Designing a minibinder against a carboxymuconolactone decarboxylase-like protein

The target, a carboxymuconolactone decarboxylase-like domain-containing protein from Actinomycetes: MARIPYPEFAPDFDMPTPIYGSPHDATLLNVFRVLGHSPALLTAVANIGHTQLTQGELPDPDRELVILAAGRCFGADYVWAQHEQLAAEFGLRADQLTALRERRLTADCFDGPQRDLLAFVSAVAATARVEDALFQRVRERHGDRGVVEIIALTGVYFLVSRITTTLDVDIDSRELDSALSAAGHPQD

The starting binder, 88 residues long: DVEKLIKELNEEFRKKGYGFTVEKEGFINKKGKRKAYIIFKLDKYPNVVLRMYVADYPLNPEFLRFLIEYYALRFLVLKRKVEEKLSQ

The two are predicted to dock like this:
Amino acid sequence: MARIPYPEFAPDFDMPTPIYGSPHDATLLNVFRVLGHSPALLTAVANIGHTQLTQGELPDPDRELVILAAGRCFGADYVWAQHEQLAAEFGLRADQLTALRERRLTADCFDGPQRDLLAFVSAVAATARVEDALFQRVRERHGDRGVVEIIALTGVYFLVSRITTTLDVDIDSRELDSALSAAGHPQD
Amino acid sequence: DVEKLIKELNEEFRKKGYGFTVEKEGFINKKGKRKAYIIFKLDKYPNVVLRMYVADYPLNPEFLRFLIEYYALRFLVLKRKVEEKLSQ
């Protein structure tokens, strides 16, 4: 149960992007719902996420690797719950997801570049100090823009992890509960 | 052409066996902005819909394709959860 109530939204409030749902129905993710206590902050964070998803250079599987690795590093159950099944649809294999869940970041199910990316994210998440050889391999593969984007993505998920963990934000169920009701299958 | 895009995406979803269809809906809000919505609807449970705002007009077909494909994956996850619960 969230430690503070989710806010009421003004009837004319619009999310800046459709990606994270709407406060006027069951689709808005709870992390954005609770951020609605500060509507300007909510808008800014949603725009960052929109930019990362639509303008980022990372291929979909690599982006999900970064998000899930960061979530595990930060101990964020909300991030894991939100991305686990979606990551499968973006091309992560079941054995890779199992390895990430168990924090086996050097497992054989990851290739060399993936292991470098996971090590990079782990170092950024832990100390923000990355050993020179690893830094250069990630830079050579992803370029300067890619390095910035990987770091920023890790950082945004630190923000998300702190909000959702500190406030005990509920794992999202509103959309499923609404869908079950609409299908004529009452909850319980 | 947005209509052709929607037809293409629905054929793709049908070929992939996703079990839902997508429609586009437009309306003018209180501020006079012409807005586009995308509606995903389960084939088996047509009352189960996801209606989302996607863009103001004029529409960019390439961005719209991206967004519909992204939400199709999210809706597929939702569909699987619904079916899991209803099979109990």

The site combines a long loop near the target's N-terminus, including P18, I19 and T27, with helical patches around H50 to Q55, Q82 to F90 and E175 to A183. The binder lays its second helix across them. Binder Y70 and Y71 meet target I19, binder R74 pairs with target E175, and binder L78 and V82 cover the hydrophobic stretch from target L176 to L180. The binder's third strand adds contacts through V48 and L50.

Every structure here is computed, and the effect of each replacement is inferred from a predicted interface rather than measured. Each mutant is built on the best design so far, the incumbent, and compared with it.

1. If K85Q is introduced into the binder, predicted binding stays about the same. Near the end of the second helix, glutamine rests against target L180 just as lysine does, which suggests that this contact needs the side chain's methylenes more than its charge. K85 stays.

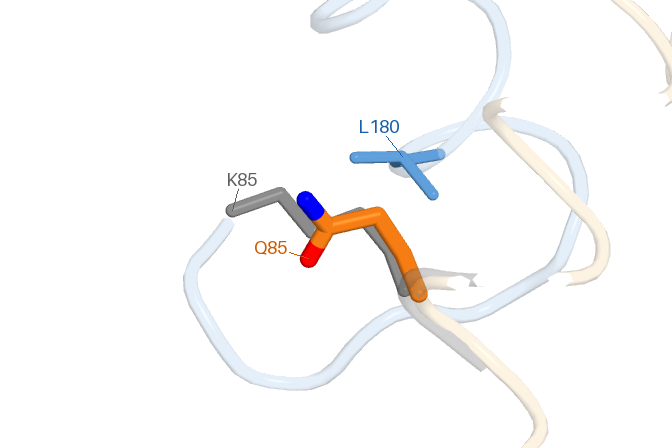
Binder K85Q beside target L180, with the old side chain gray, the new one orange and the target blue. Each close-up shows one of several predicted models, with close polar atoms joined by dashes; the text counts only contacts that most of the models share.

2. For the P58F and F66K mutant, predicted affinity rises. Loop position 58 has no steady target contact before or after. On the helix, F66 touches target L53 and T54, whereas K66 keeps only T54. Elsewhere, binder M52 reaches target P18 and binder Y53 hydrogen-bonds to target D14, although binder Y71 loses hydrogen bonds to the target backbone. Better seating of the strand may explain the gain, but neither replacement can be credited alone. Both carry forward.

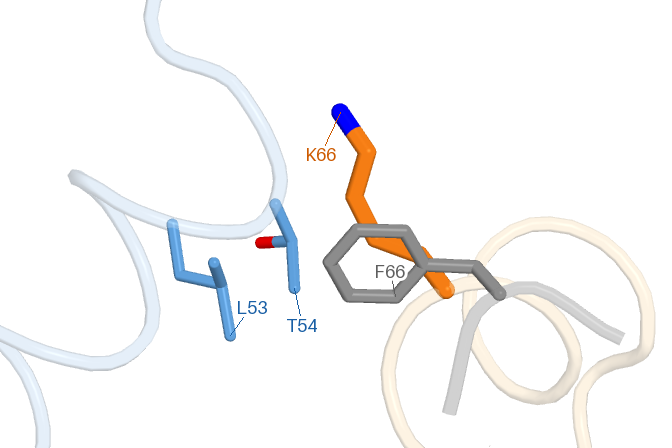
Binder F66K with target L53 and T54.

3. On the matter of F63W, modelled binding is essentially unaffected. Early in the second helix, phenylalanine lies against target T54 and Q55, while the larger indole meets H50 instead. It looks like an even trade, and the incumbent stands.

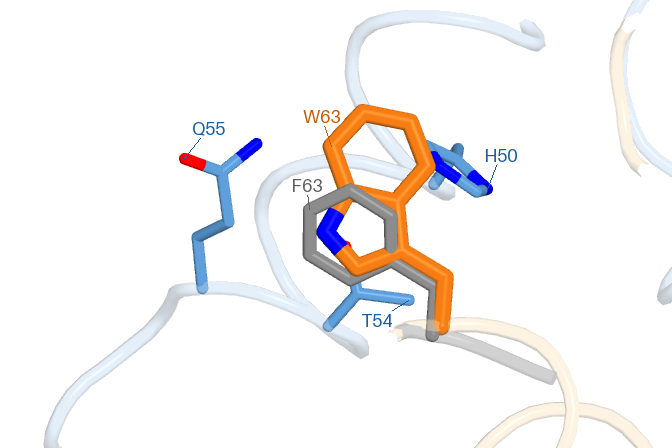
Binder F63W with target H50, T54 and Q55.

4. If M52L, K66E, L73F and R74F are introduced together, predicted binding weakens sharply. No reliable pose emerges, so only the old contacts can be read. Binder M52 touches target P18, K66 touches T54, and L73 covers E89 and F90. Binder R74 bonds to the target backbone at I19 and T27 and pairs with E175. Phenylalanine can make none of those polar bonds, so R74F is my main suspect. All four are discarded.

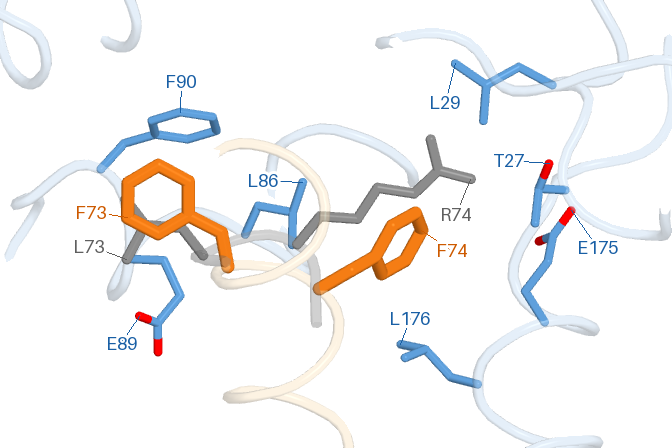
Binder R74F and L73F with target T27, L86, E89, F90 and E175.

5. For the F58D and L78P mutant, computed affinity falls. D58 gains a hydrogen bond to target H50, but P78 gives up leucine's packing against target E175, L176 and A179, and the binder shifts. Proline also lacks the amide hydrogen a helix needs, so it plausibly costs both packing and backbone geometry. Neither replacement is kept.

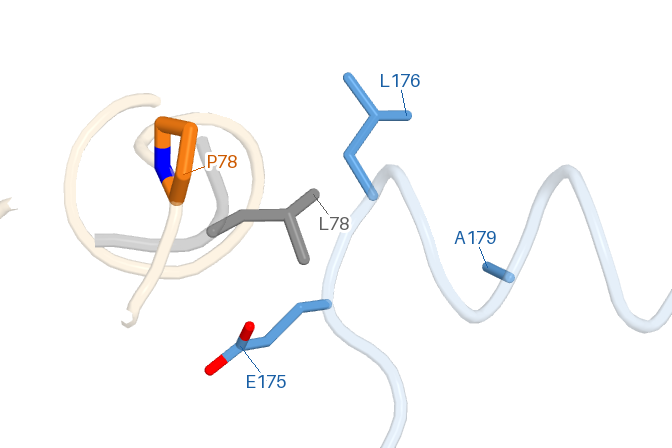
Binder L78P with target E175, L176 and A179.

6. With L50M, K66R, L67F and L73P, predicted binding suffers. On the strand, M50 loses target T27 and only grazes E175. R66 bonds to the backbone of target T54, while F67 keeps target P18 but exchanges H50 and T54 for I19. P73 still touches target E89 and F90, though a mid-helix proline may strain the fold. The causes cannot be separated, and the incumbent remains.

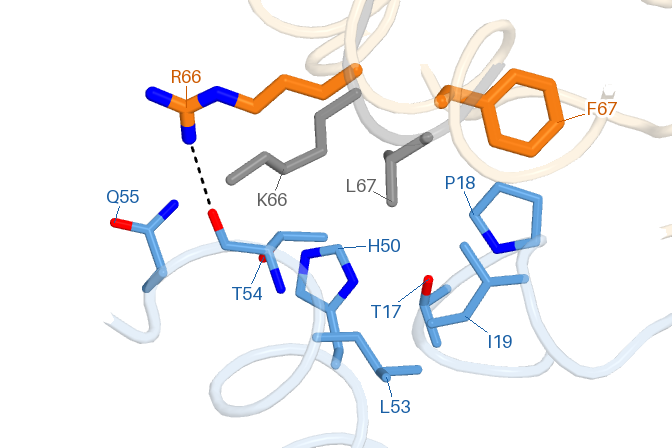
Binder L67F and K66R with target P18, I19, H50 and T54.

7. If F58Y is introduced, binding is expected to stay about the same. Neither ring makes a lasting contact with the target from this loop, so the added hydroxyl apparently finds no useful partner. F58 stays.

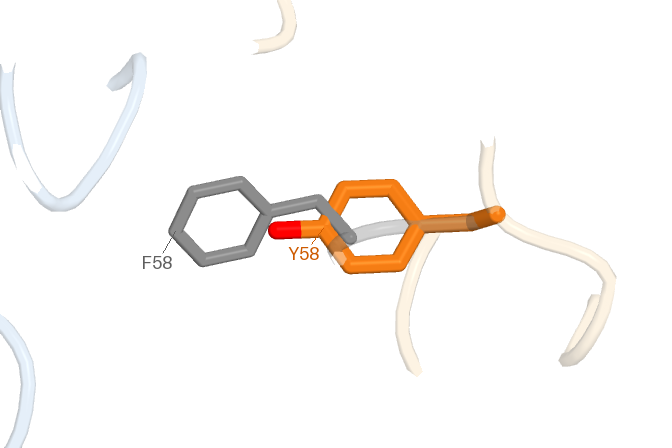
Binder F58Y, with the old binder laid onto the new pose and no target residue near enough to draw.

8. For the F58A and E69R mutant, predicted affinity stays level. Neither position holds on to the target before or after, consistent with tolerance of a lost ring and a reversed charge. This hints that the second mutant's gain does not depend on an aromatic at 58. The incumbent is unchanged.

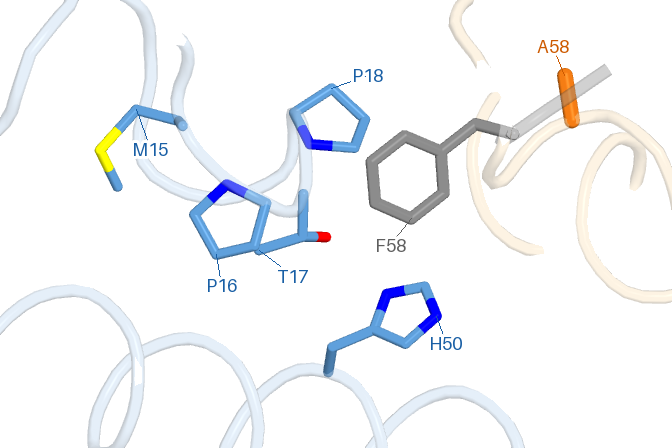
Binder F58A with target M15, P16, T17, P18 and H50.

9. As for M52F, Y71S, L73I and L78D, modelled binding suffers badly. F52 and I73 keep their predecessors' partners, but the small S71 scarcely reaches target I19. D78 trades leucine's packing on the target helix for a salt bridge to target R174. The pose moves, and salt bridges to target D12 and D14 disappear. Lost hydrophobic contact at 71 and 78 probably outweighs the new ion pair, and the set is dropped.

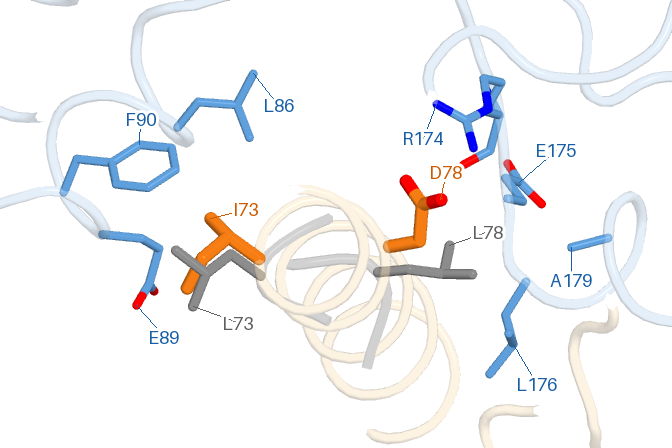
Binder L73I and L78D with target E89, F90, R174, E175, L176 and A179.

10. If N47D, V48L, F58D and L73K are introduced, predicted binding hardly changes. In the loop, D47 lets go of target A182, and neighbouring L48 retains A179 but loses A182 and A183. D58 makes no stable contact. K73 preserves the packing on target E89 and F90 and adds a hydrogen bond to the E89 backbone, so gains and losses may cancel. Nothing is kept, but tolerance of F58D here points toward L78P as the fifth mutant's problem.

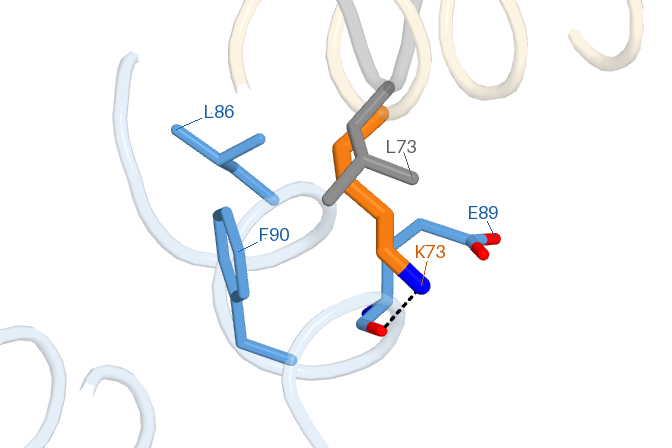
Binder L73K with target L86, E89 and F90.

11. For the L50M mutant, predicted affinity rises. Methionine keeps target E175 and loses T27, so its own contacts do not explain the gain. Its flexible, unbranched chain may let the strand settle, since binder Y53 leaves target D14 to touch S22 and hydrogen-bond to D25. M50 joins the incumbent, and the sixth mutant's decline now seems to involve its other replacements.

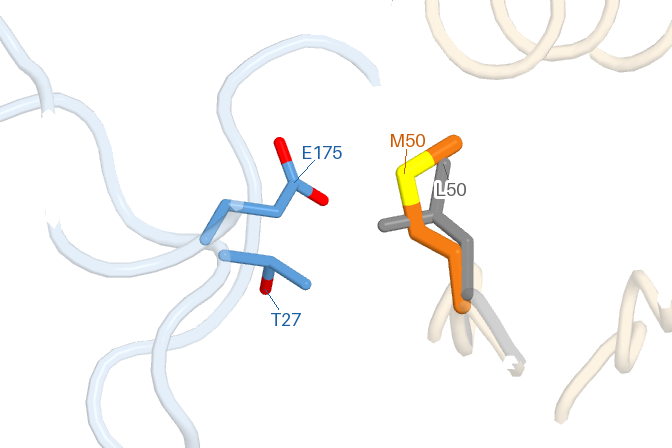
Binder L50M with target T27 and E175.

12. On the matter of F63L, L76F, V82F and K85T, computed binding suffers severely, and the binder can no longer be placed with confidence. In the incumbent, F63 lies on target T54 and Q55, L76 on E89, and both V82 and K85 on L180. New rings at 76 and 82 could crowd the interface, and threonine suits a helix poorly, but without a pose these are guesses. None is retained.

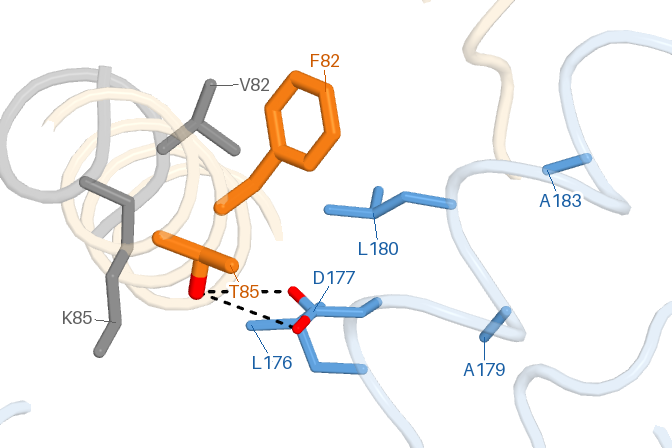
Binder V82F and K85T with target L176, A179, L180 and A183.

13. If F63H, L73K, R80K and K85R are introduced, binding is predicted to improve. The old contacts survive: H63 with target T54 and Q55, K80 in a salt bridge with E89, and R85 against L180. K73 again lies along target E89 and F90 while bonding to the E89 backbone. Elsewhere, binder M50 gains target Y20 and G21, and a salt bridge to target D12 appears as one to D14 goes. Lysine's hydrocarbon stem and polar tip seem well suited to 73, but no mutant tests it alone. All four carry forward.

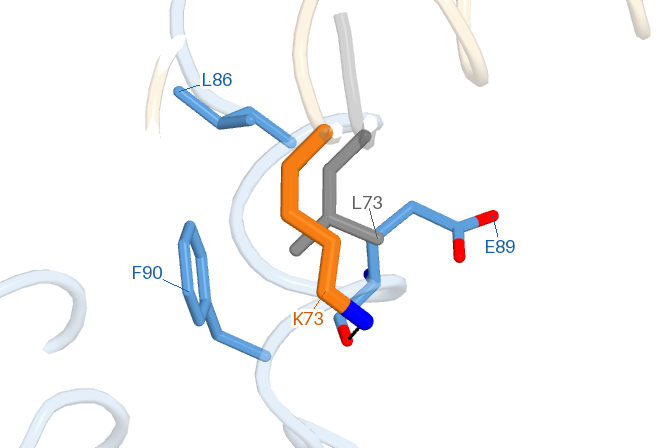
Binder L73K beside target L86, E89 and F90.

14. For the K30R, Y53V, R74Y and F75Y mutant, modelled affinity falls steeply. The incumbent's R74 now lies against target Y20 and L86 and hydrogen-bonds to Q82, whereas Y74 offers only a hydrogen bond to E175. In the loop, R30 loses the salt bridge to target D12. V53 leaves target M15, and Y75 loses a marginal contact with Y20. A second large drop with an aromatic at 74 implicates that position without proving it. The incumbent holds.

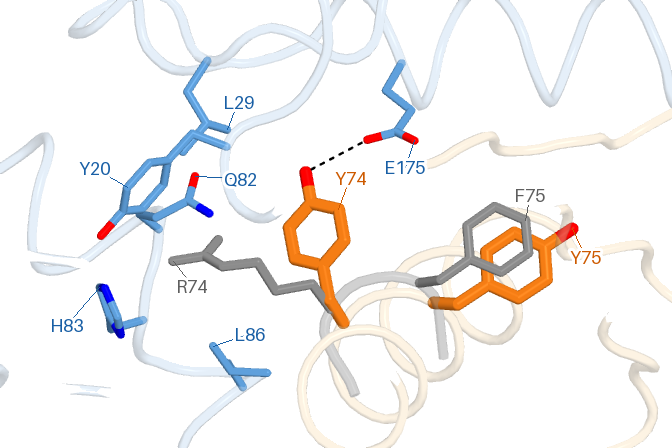
Binder R74Y and F75Y with target Y20, Q82, L86 and E175.

15. With M50L, A55N, L67Y and R85K, predicted binding suffers. Y67 adds target I19 and a hydrogen bond to H50, but the pose shifts, and L50 trades target Y20 and G21 for E175. Loop residue N55 stays clear of the target, and K85 still meets L180. Undoing the favorable methionine is a likely cost, and the bulk at 67 may be another. The mutant is set aside.

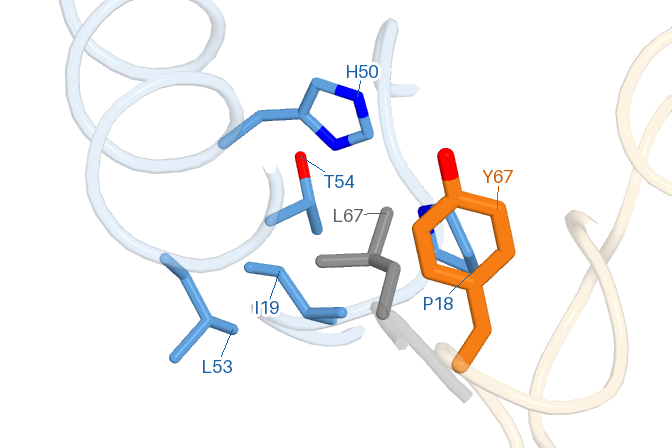
Binder L67Y with target P18, I19, H50, L53 and T54.

16. If N47D, V48L, Y53V and L67Y are introduced, binding is expected to weaken. D47 loses asparagine's bond to the target H185 backbone and its contact with Q187. L48 loses target A183, and V53 gives up M15 and merely brushes T17 to I19. Y67 has the same partners as leucine, so it seems to offer nothing against the thinner packing along the strand. None is adopted.

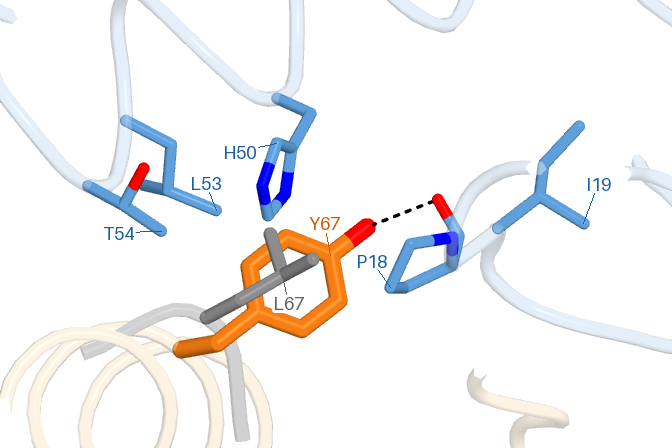
Binder L67Y among target P18, I19, H50, L53 and T54.

The best design is the thirteenth mutant, carrying L50M, P58F, F63H, F66K, L73K, R80K and K85R. Its interface is confidently modelled, and it is predicted to bind far better than the starting binder.

Its sequence: DVEKLIKELNEEFRKKGYGFTVEKEGFINKKGKRKAYIIFKLDKYPNVVMRMYVADYFLNPEHLRKLIEYYAKRFLVLKKKVEERLSQ

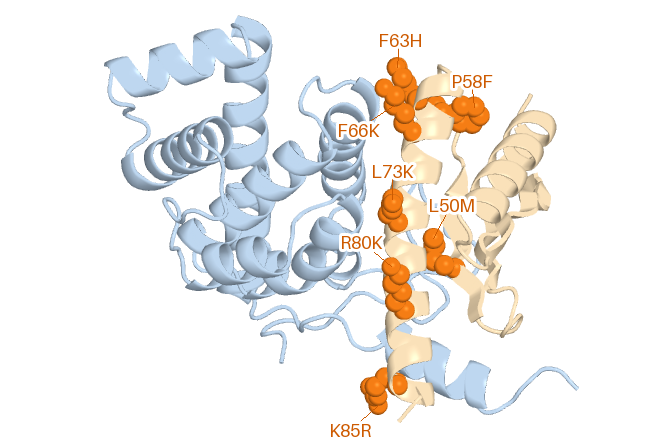
The whole final complex, with the target pale blue, the binder pale orange and side chains that differ from the start as orange spheres.

The predictions favor an unbroken binder helix with a largely hydrophobic face. Binder L67 and Y71 cover target P18 to Y20 and H50, binder Y70 lies against target L53, L86 and F90, and binder L78, V82 and L86 cover target L176 to L180. Long basic side chains fit where packing and polar bonding meet: arginine at 74 toward target Y20 and Q82, and lysines at 73 and 80 toward target E89. In and beside the strand, methionine at 50 is the one gain traced to a single replacement, while N47, V48 and Y53 appear worth preserving. Binder positions 58 and 69 seem permissive, and 63 and 85 accept some variation.

The predictions disfavor designs with proline in the helix, an aromatic at 67 or 74, a small residue at 53 or 71, aspartate at 78, or added bulk at 76 and 82. Each of those warnings comes from combined replacements, so the blame on any one position remains an inference.